Changing a minibinder against a DUF4124 domain protein from Undibacterium

The binder covers two kinds of surface on this Undibacterium DUF4124 domain-containing protein: a set of β-strands, and one face of the long helix that follows them. The binder is a helical protein of 94 residues. Its first two helices lie against the strands, while its third runs along the target's helix.

Target sequence: MKTLLMLAFLLVAPIANLQADTQVYKCSKNGVTSFSQTPCDGRISESQNIKTYTPNAEDQKKAFKDNQVRQKEYDRLIKIRHAEEAKLDAQNRALAKQAAATRKRCDNLKMHIDWAKEDYRNAKPKNQAQAKTKLKRSEEVYALSCK

Starting binder: GKITVPKNASVAQQIAFNLKIAVEYLLEIVKDFPDISDEEIKKQALNIAKIVLKPGGTLFDDMMIVFEKTKDDPSKIDEALAENNPEYKEYLLQ

The predicted pose of the binder on its target:
Amino acid sequence: MKTLLMLAFLLVAPIANLQADTQVYKCSKNGVTSFSQTPCDGRISESQNIKTYTPNAEDQKKAFKDNQVRQKEYDRLIKIRHAEEAKLDAQNRALAKQAAATRKRCDNLKMHIDWAKEDYRNAKPKNQAQAKTKLKRSEEVYALSCK
Amino acid sequence: GKITVPKNASVAQQIAFNLKIAVEYLLEIVKDFPDISDEEIKKQALNIAKIVLKPGGTLFDDMMIVFEKTKDDPSKIDEALAENNPEYKEYLLQ
């Protein structure tokens, strides 16, 4: 009776969790973050104890079967992100092209204002009213198109 | 940030906590480098996985899926972890 109870306790030893404790250090050096299992040499550290698990053989076999599905899911997510990035890049290039065209037009209109200002400064008395009207019209076109 | 793991967590729940830690570490690294390449992200993720996830081979892809779903909105990390972990989802509802 007593020896069978001793053997029963030895036979029921739990192997339920294959876990280990791991110490992790968060290191910061020159504003750059890294993680290490050894204490930091950068003077700034936080530490955290983490329990890790080794799957049993049955769970590992199932995980290998499922790994192809997870890899395809990751590849799908990356493809979607790259397509969205390419779309945003194309939109940004189109906006930049439009902004450059607008700047060129507005620089030309500003140049016409400068010419009209010079003509008005140099106008003889008989021409001053016409030169002033031309300057005002060039300023109005600029304001409508560029302000 | 530090994650508090319940002392009576199941294996599936503890795996979710380890994935959460790994993804949060990767998010902290990536915020330092806004133009980081996918290749360098994968390299940093492998280094983290060796420390936090240990050999088992298959949790790295889960880490990368959760990272990709959350890199633009880290507040969704628990939702992403729960998608394929009913025991973790149940923990979150408590």
């Amino acid at each position: 009776m007593k020896t069978l109870l001793m053997l029963a306790f030895l036979l029921v030893a739990p192997i339920a969790n294959l876990q280990a404790d791991t110490q992790v250090y968060k290191c910061s050096k020159n504003g750059v973050t890294s993680f290490s299992q050894t204490p930091c040499d950068g003077r700034i550290s936080e530490s955290q104890n983490i329990k890790t698990y080794t799957p049993n053989a049955e769970d590992q076999k199932k995980a290998f079967k499922d790994n192809q599905v997870r890899q395809k899911e990751y590849d799908r997510l990356i493809k979607i992100r790259h397509a969205e990035e390419a779309k945003l890049d194309a939109q940004n290039r189109a906006l930049a092209k439009q902004a450059a065209a607008t700047r060129k037009r507005c620089d030309n209109l500003k140049m016409h204002i400068d010419w009209a200002k010079e003509d008005y400064r140099n106008a003889k008395p008989k021409n001053q009213a016409q030169a002033k009207t031309k300057l005002k019209r060039s300023e109005e076109v600029y304001a409508l198109s560029c302000k | 940030g530090k994650i508090t793991v319940p002392k009576n967590a199941s294996v599936a729940q503890q795996i979710a906590f380890n994935l959460k830690i790994a993804v949060e570490y990767l998010l902290e690294i990536v915020k330092d480098f806004p133009d980081i390449s996918d290749e360098e992200i994968k390299k940093q993720a492998l280094n983290i996985a060796k420390i936090v996830l240990k050999p088992g081979g298959t949790l790295f892809d889960d880490m990368m899926i959760v990272f990709e779903k959350t890199k633009d909105d880290p507040s969704k990390i628990d939702e992403a972890l729960a998608e394929n972990n009913p025991e973790y989802k149940e923990y979150l509802l408590q």

None of these binders has been made or assayed, and every structure and outcome is computed. Each mutant is built from and compared with the template, meaning the best design so far, which is initially the starting binder. Changes always refer to binder residues.

1. Y25F/T58N/D61E leaves predicted binding about the same. In helix 1, Phe25 gives up the tyrosine's hydrogen bond to target Gln48, keeps target Val24 and Phe35, and reaches Ile50. In helix 3, Asn58 only grazes target Ala63 and Asn67, whereas threonine rested against Ala63 and Phe64. Glu61 meets target Arg70 as aspartate did. Gains and losses may cancel, and the template stays.

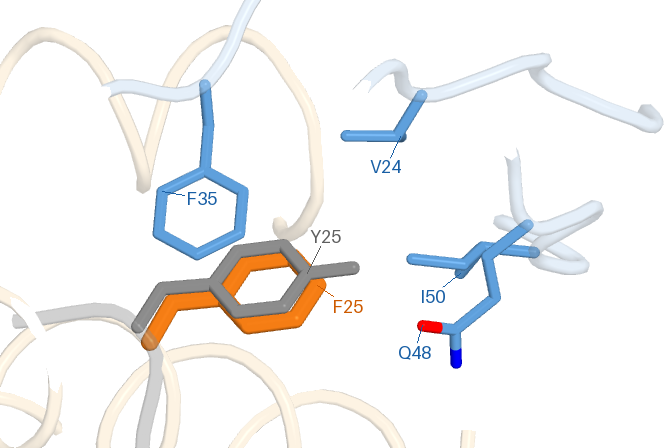
Y25F beside target Val24, Phe35, Gln48 and Ile50, with the old side chain gray, the new one orange and target residues blue. The close-ups each come from a single predicted structure, whose polar contacts are dashed; a bond that most other predictions lack is treated as absent in the text.

2. N18Q/F33L/K71E is a far poorer predicted binder, with no reliable placement on the target. In the template, Asn18 of helix 1 hydrogen-bonds to the backbone of target Lys51, while the loop residues Phe33 and Lys71 touch target Val32 and Arg81, respectively. A longer amide could spoil the backbone bond, and leucine may cover less of the valine, but the effects cannot be separated.

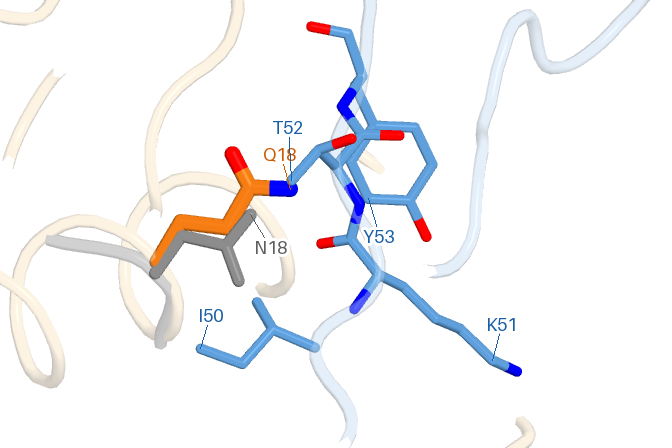
N18Q laid onto the template's pose, with target Ile50, Lys51, Thr52 and Tyr53.

3. I29K/D32I/D61R is predicted to diminish binding sharply, and the model cannot dock it with confidence. The changes put a charge where Ile29 met target Phe35, remove Asp32's hydrogen bonding to target Thr33, and set an arginine beside target Arg70. Each is chemically unpromising, though none is isolated here.

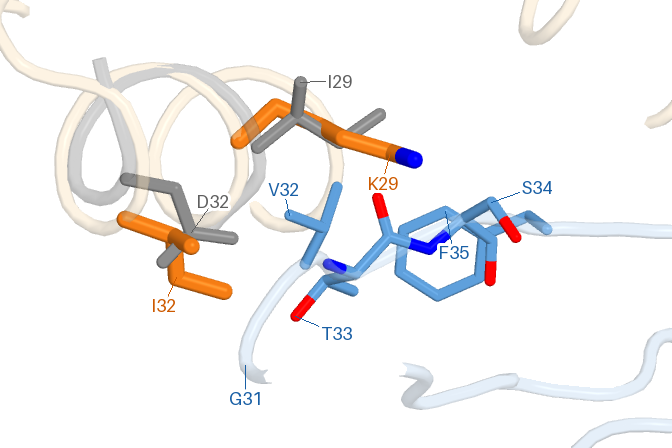
D32I and I29K laid onto the template's pose, with target residues Gly31 through Phe35.

4. With Q13A/E24L/I29V, the binder is again a much poorer predicted binder, and its position becomes uncertain. All three sites are in helix 1, but only Ile29 has a steady target contact, with Phe35. Valine may be too short to cover that ring, although the other changes could act through the binder's own fold.

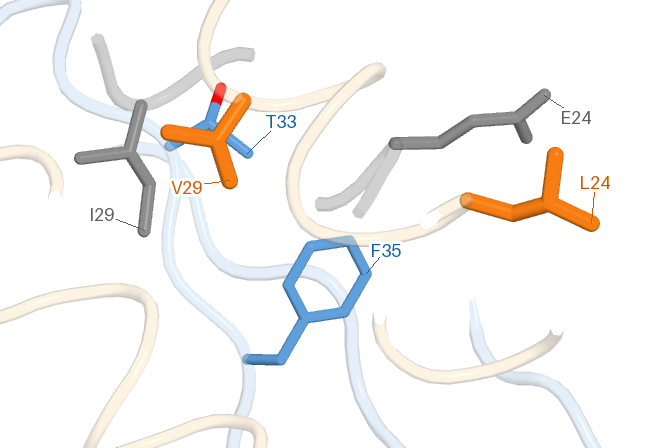
I29V and E24L, shown with target Thr33 and Phe35.

5. Y25F alone is predicted to diminish binding, and yields no dependable complex. Removing the hydroxyl rules out the hydrogen bond to target Gln48 while retaining the ring that lay against target Val24 and Phe35. That bond may matter in this template, but mutant 1 tolerates the same change, so the cost seems to depend on the rest of the binder.

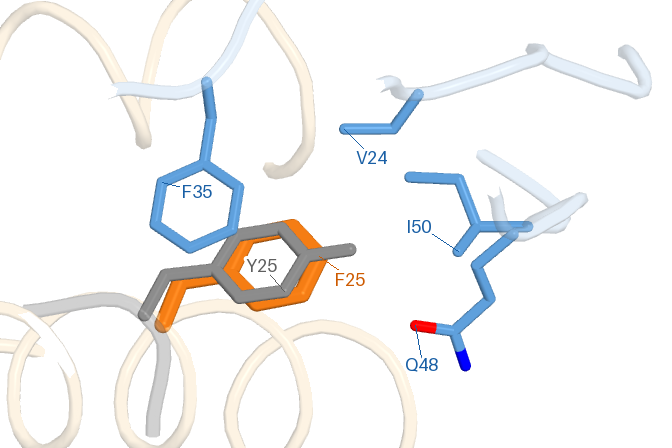
Y25F with target Val24, Phe35, Gln48 and Ile50.

6. K71Y makes a poorer predicted binder, with no settled binding mode. Lys71, in the loop after helix 3, lies against target Arg81 despite their shared positive charge. Tyrosine should relieve that repulsion, so the contacts do not explain the loss.

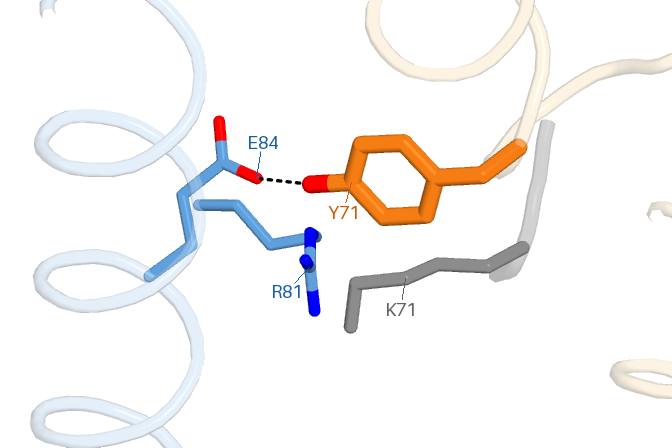
K71Y near target Arg81 and Glu84.

7. I65L is predicted to diminish binding greatly, leaving the docking unresolved. Ile65 in helix 3 nestles among target Arg70, Glu73, Tyr74 and Leu77. Leucine has the same size and similar hydrophobicity but branches one carbon farther out, which suggests that this site selects for shape.

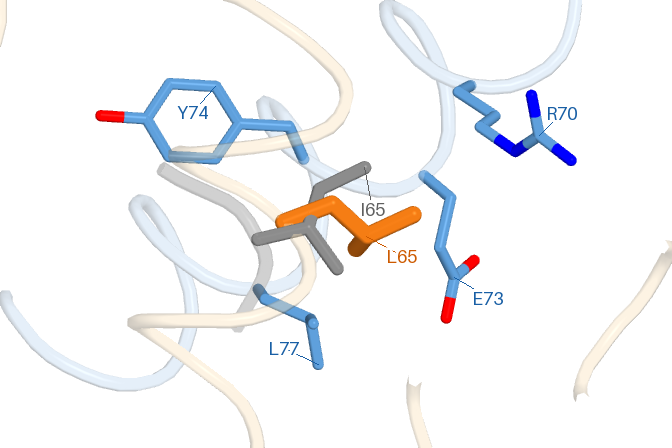
I65L among target Arg70, Glu73, Tyr74 and Leu77.

8. K54P gives a much poorer predicted binder that cannot be placed reliably. Lys54 sits in the loop between helices 2 and 3 and leans on target Thr52. Proline removes the long side chain and restricts the backbone, so it may distort the link between the binder's strand-facing and helix-facing parts.

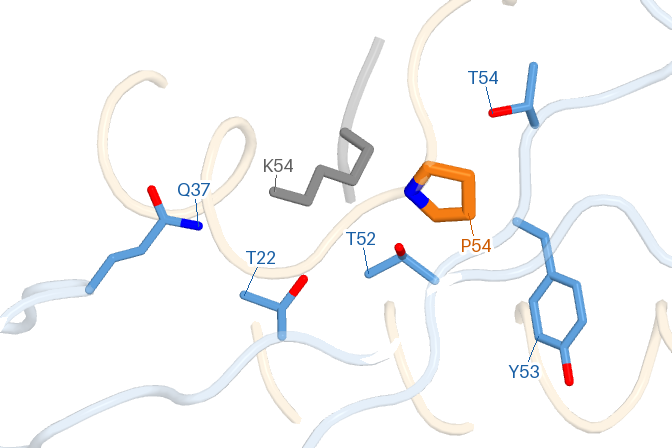
K54P laid onto the template's pose, with target Thr22, Gln37, Thr52, Tyr53 and Thr54.

9. D61L is predicted to boost binding. Aspartate touched target Arg70 without forming a salt bridge. Leucine keeps that contact and extends to target Gln71 and Tyr74, although binder Thr58 loses target Phe64. The aliphatic stems of arginine and glutamine, together with the tyrosine ring, probably offer a surface that suits a hydrophobic side chain. This mutant becomes the template.

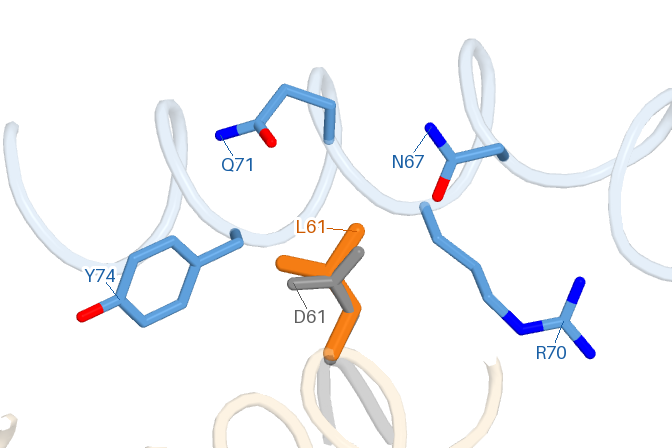
D61L with target Asn67, Arg70, Gln71 and Tyr74.

10. I21L/Y25F/L59G is a better predicted binder than the Leu61 template. In helix 1, Leu21 keeps target Ile50 and adds Gln48, the residue to which Phe25 can no longer hydrogen-bond. Phe25 still lies against target Val24 and Phe35. Position 59 has no steady target contact before or after, yet its surroundings shift: the backbone of binder Gly57 now hydrogen-bonds to target Asn67, and binder Lys54 reaches target Tyr53. Binder Leu61 trades target Tyr74 for Asn67, while binder Ile65 and Glu68 lose target Leu77 and Tyr74, respectively. Glycine may let the start of helix 3 resettle, but no single change can be credited. All three carry forward into the new template.

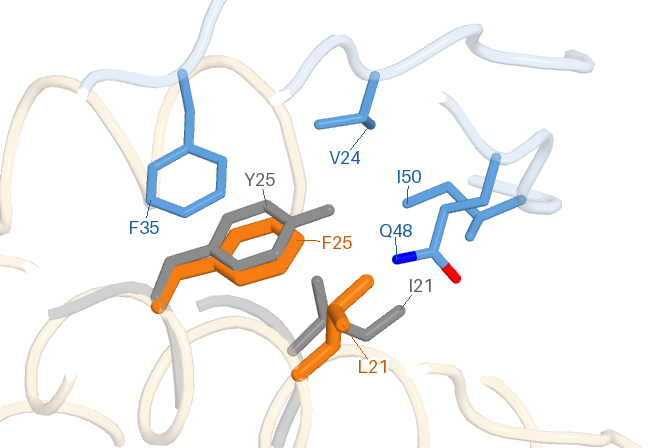
Y25F and I21L with target Val24, Phe35, Gln48 and Ile50.

11. Q14I/F25Y/L61D is predicted to diminish binding. In helix 1, Ile14 keeps target Lys51 but loses the glutamine's contact with Tyr53. The restored Tyr25 does not recover its bond to target Gln48, and Asp61 gives up target Gln71. Elsewhere, binder Leu21 loses target Ile50 and binder Asn47 loses its bond to the target Phe35 backbone, while binder Ile3 gains a backbone bond to target Gln48. The result fits a preference for leucine at 61, though the other changes may contribute.

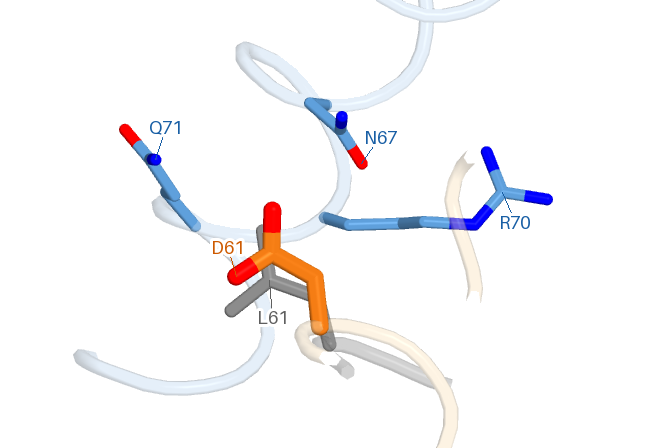
L61D with target Asn67, Arg70 and Gln71.

12. N47L is a far poorer predicted binder, for which no trustworthy complex emerges. In the template, Asn47 of helix 2 hydrogen-bonds to the backbone of target Phe35. Leucine cannot do so, and probably places a nonpolar group against a polar strand backbone.

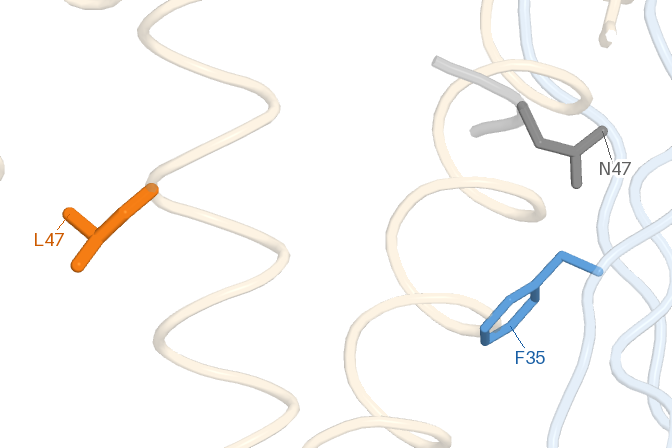
N47L laid onto the template's pose, beside target Phe35.

13. F25W makes no appreciable difference to predicted binding and is not kept. The larger ring meets the same target residues, Val24 and Phe35. Binder Asp32 regains a hydrogen bond to target Thr33, while binder Asn47 loses its bond to the target backbone. That bond thus appears expendable here, hinting that leucine at 47 does more harm than simply removing it.

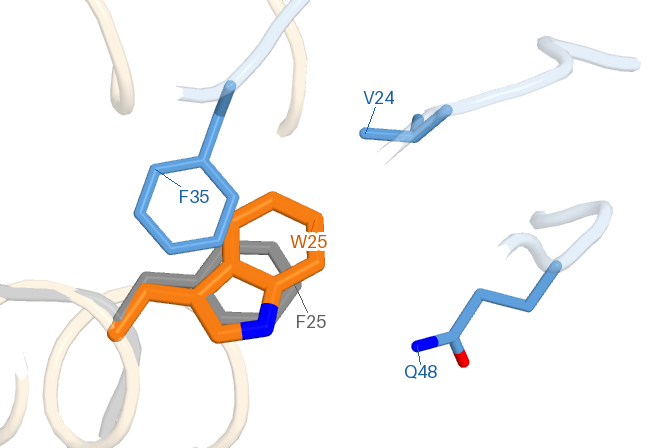
F25W with target Val24, Phe35 and Gln48.

14. V11L is neither a better nor a poorer predicted binder, so the template stands. Both side chains, near the start of helix 1, rest on target Tyr53, and binder Lys2 loses its contact with target Gln48. The extra carbon finds no new partner, suggesting that either aliphatic residue serves.

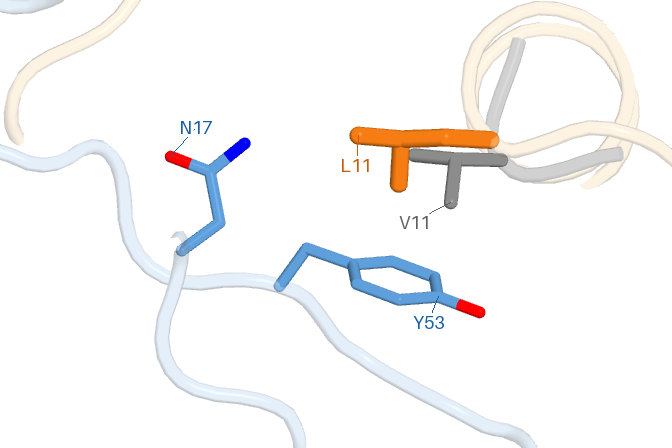
V11L with target Asn17 and Tyr53.

15. Predicted binding is essentially unchanged by E68Q, which is not adopted. In helix 3, glutamine replaces the salt bridge to target Arg81 with a hydrogen bond, keeps target Leu77 and Ile78, and adds Tyr74. Binder Ile65 regains target Leu77, and binder Lys2 loses target Gln48. The charge seems dispensable when a side chain of the same length preserves the packing and a polar link.

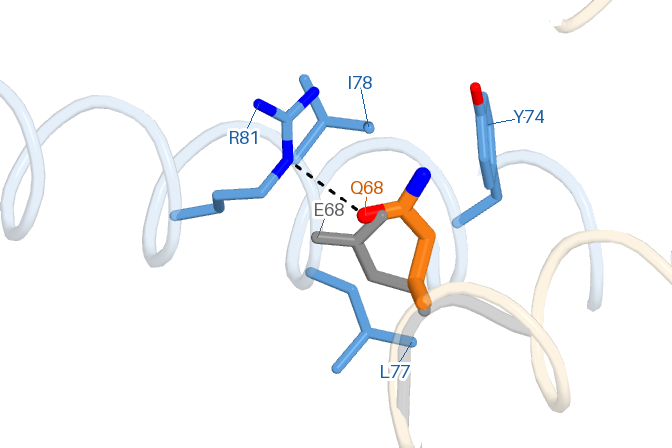
E68Q with target Tyr74, Leu77, Ile78 and Arg81.

16. K42M/T58V/M64F is predicted to diminish binding severely. Met42 in helix 2 keeps the lysine's contact with target Tyr74, and binder Phe64 in helix 3 holds that tyrosine and adds target Ile78. Val58, however, loses the threonine's contacts with target Ala63, Asn67 and Arg70. The bond from binder Gly57 to target Asn67 also goes, as does binder Lys54's contact with target Tyr53. Small gains on the strands do not compensate. The start of helix 3 appears to lift away, but any of the changes could be responsible.

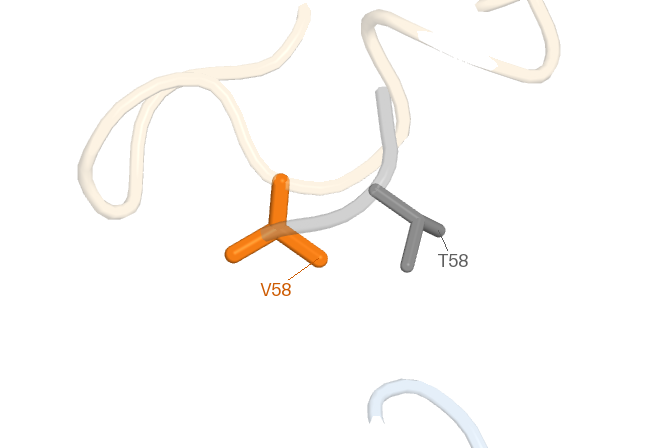
T58V, with the template laid onto the mutant's pose and no target residue close enough to be drawn.

The best design overall is mutant 10, which carries I21L/Y25F/L59G/D61L. It is a far better predicted binder than the starting design, and its interface is modelled with confidence.

Final binder: GKITVPKNASVAQQIAFNLKLAVEFLLEIVKDFPDISDEEIKKQALNIAKIVLKPGGTGFLDMMIVFEKTKDDPSKIDEALAENNPEYKEYLLQ

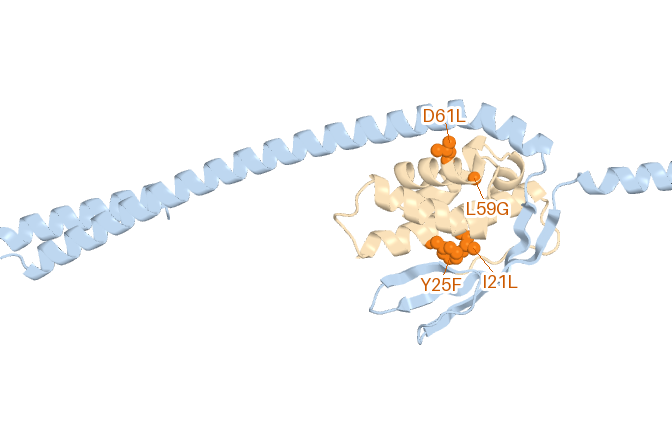
The whole final complex, with the target pale blue, the binder pale orange and side chains that differ from the start as orange spheres.

On the target's strands, the predictions favor hydrophobic cover with a few polar anchors. Binder Leu21 lies over target Ile50, an aromatic ring at 25 covers target Val24 and Phe35, and binder Ile29 and Ile51 flank that patch. Phenylalanine or tryptophan serves at 25 in the final background, and valine or leucine at 11 serves against target Tyr53. Binder Asn18 and Asn47 provide amides for the target backbone, although only position 47 was changed on its own.

Along the target's helix, the predictions favor leucine at 61 against target Arg70 and Gln71, isoleucine at 65 beside target Tyr74, and glutamate or glutamine at 68 facing target Arg81. Binder Asp38 and Asp62 form salt bridges with target Arg81 and Arg70, respectively, but were never varied. Gly59 and Thr58 belong to the best arrangement at the start of helix 3, without separate evidence for either.

The changes to avoid, by these predictions, are leucine at 47 or 65, proline at 54 and tyrosine at 71. Removing the Tyr25 hydroxyl is unfavorable as a lone change to the starting binder, and replacing Ile29 is suspect, though only on the evidence of combined changes.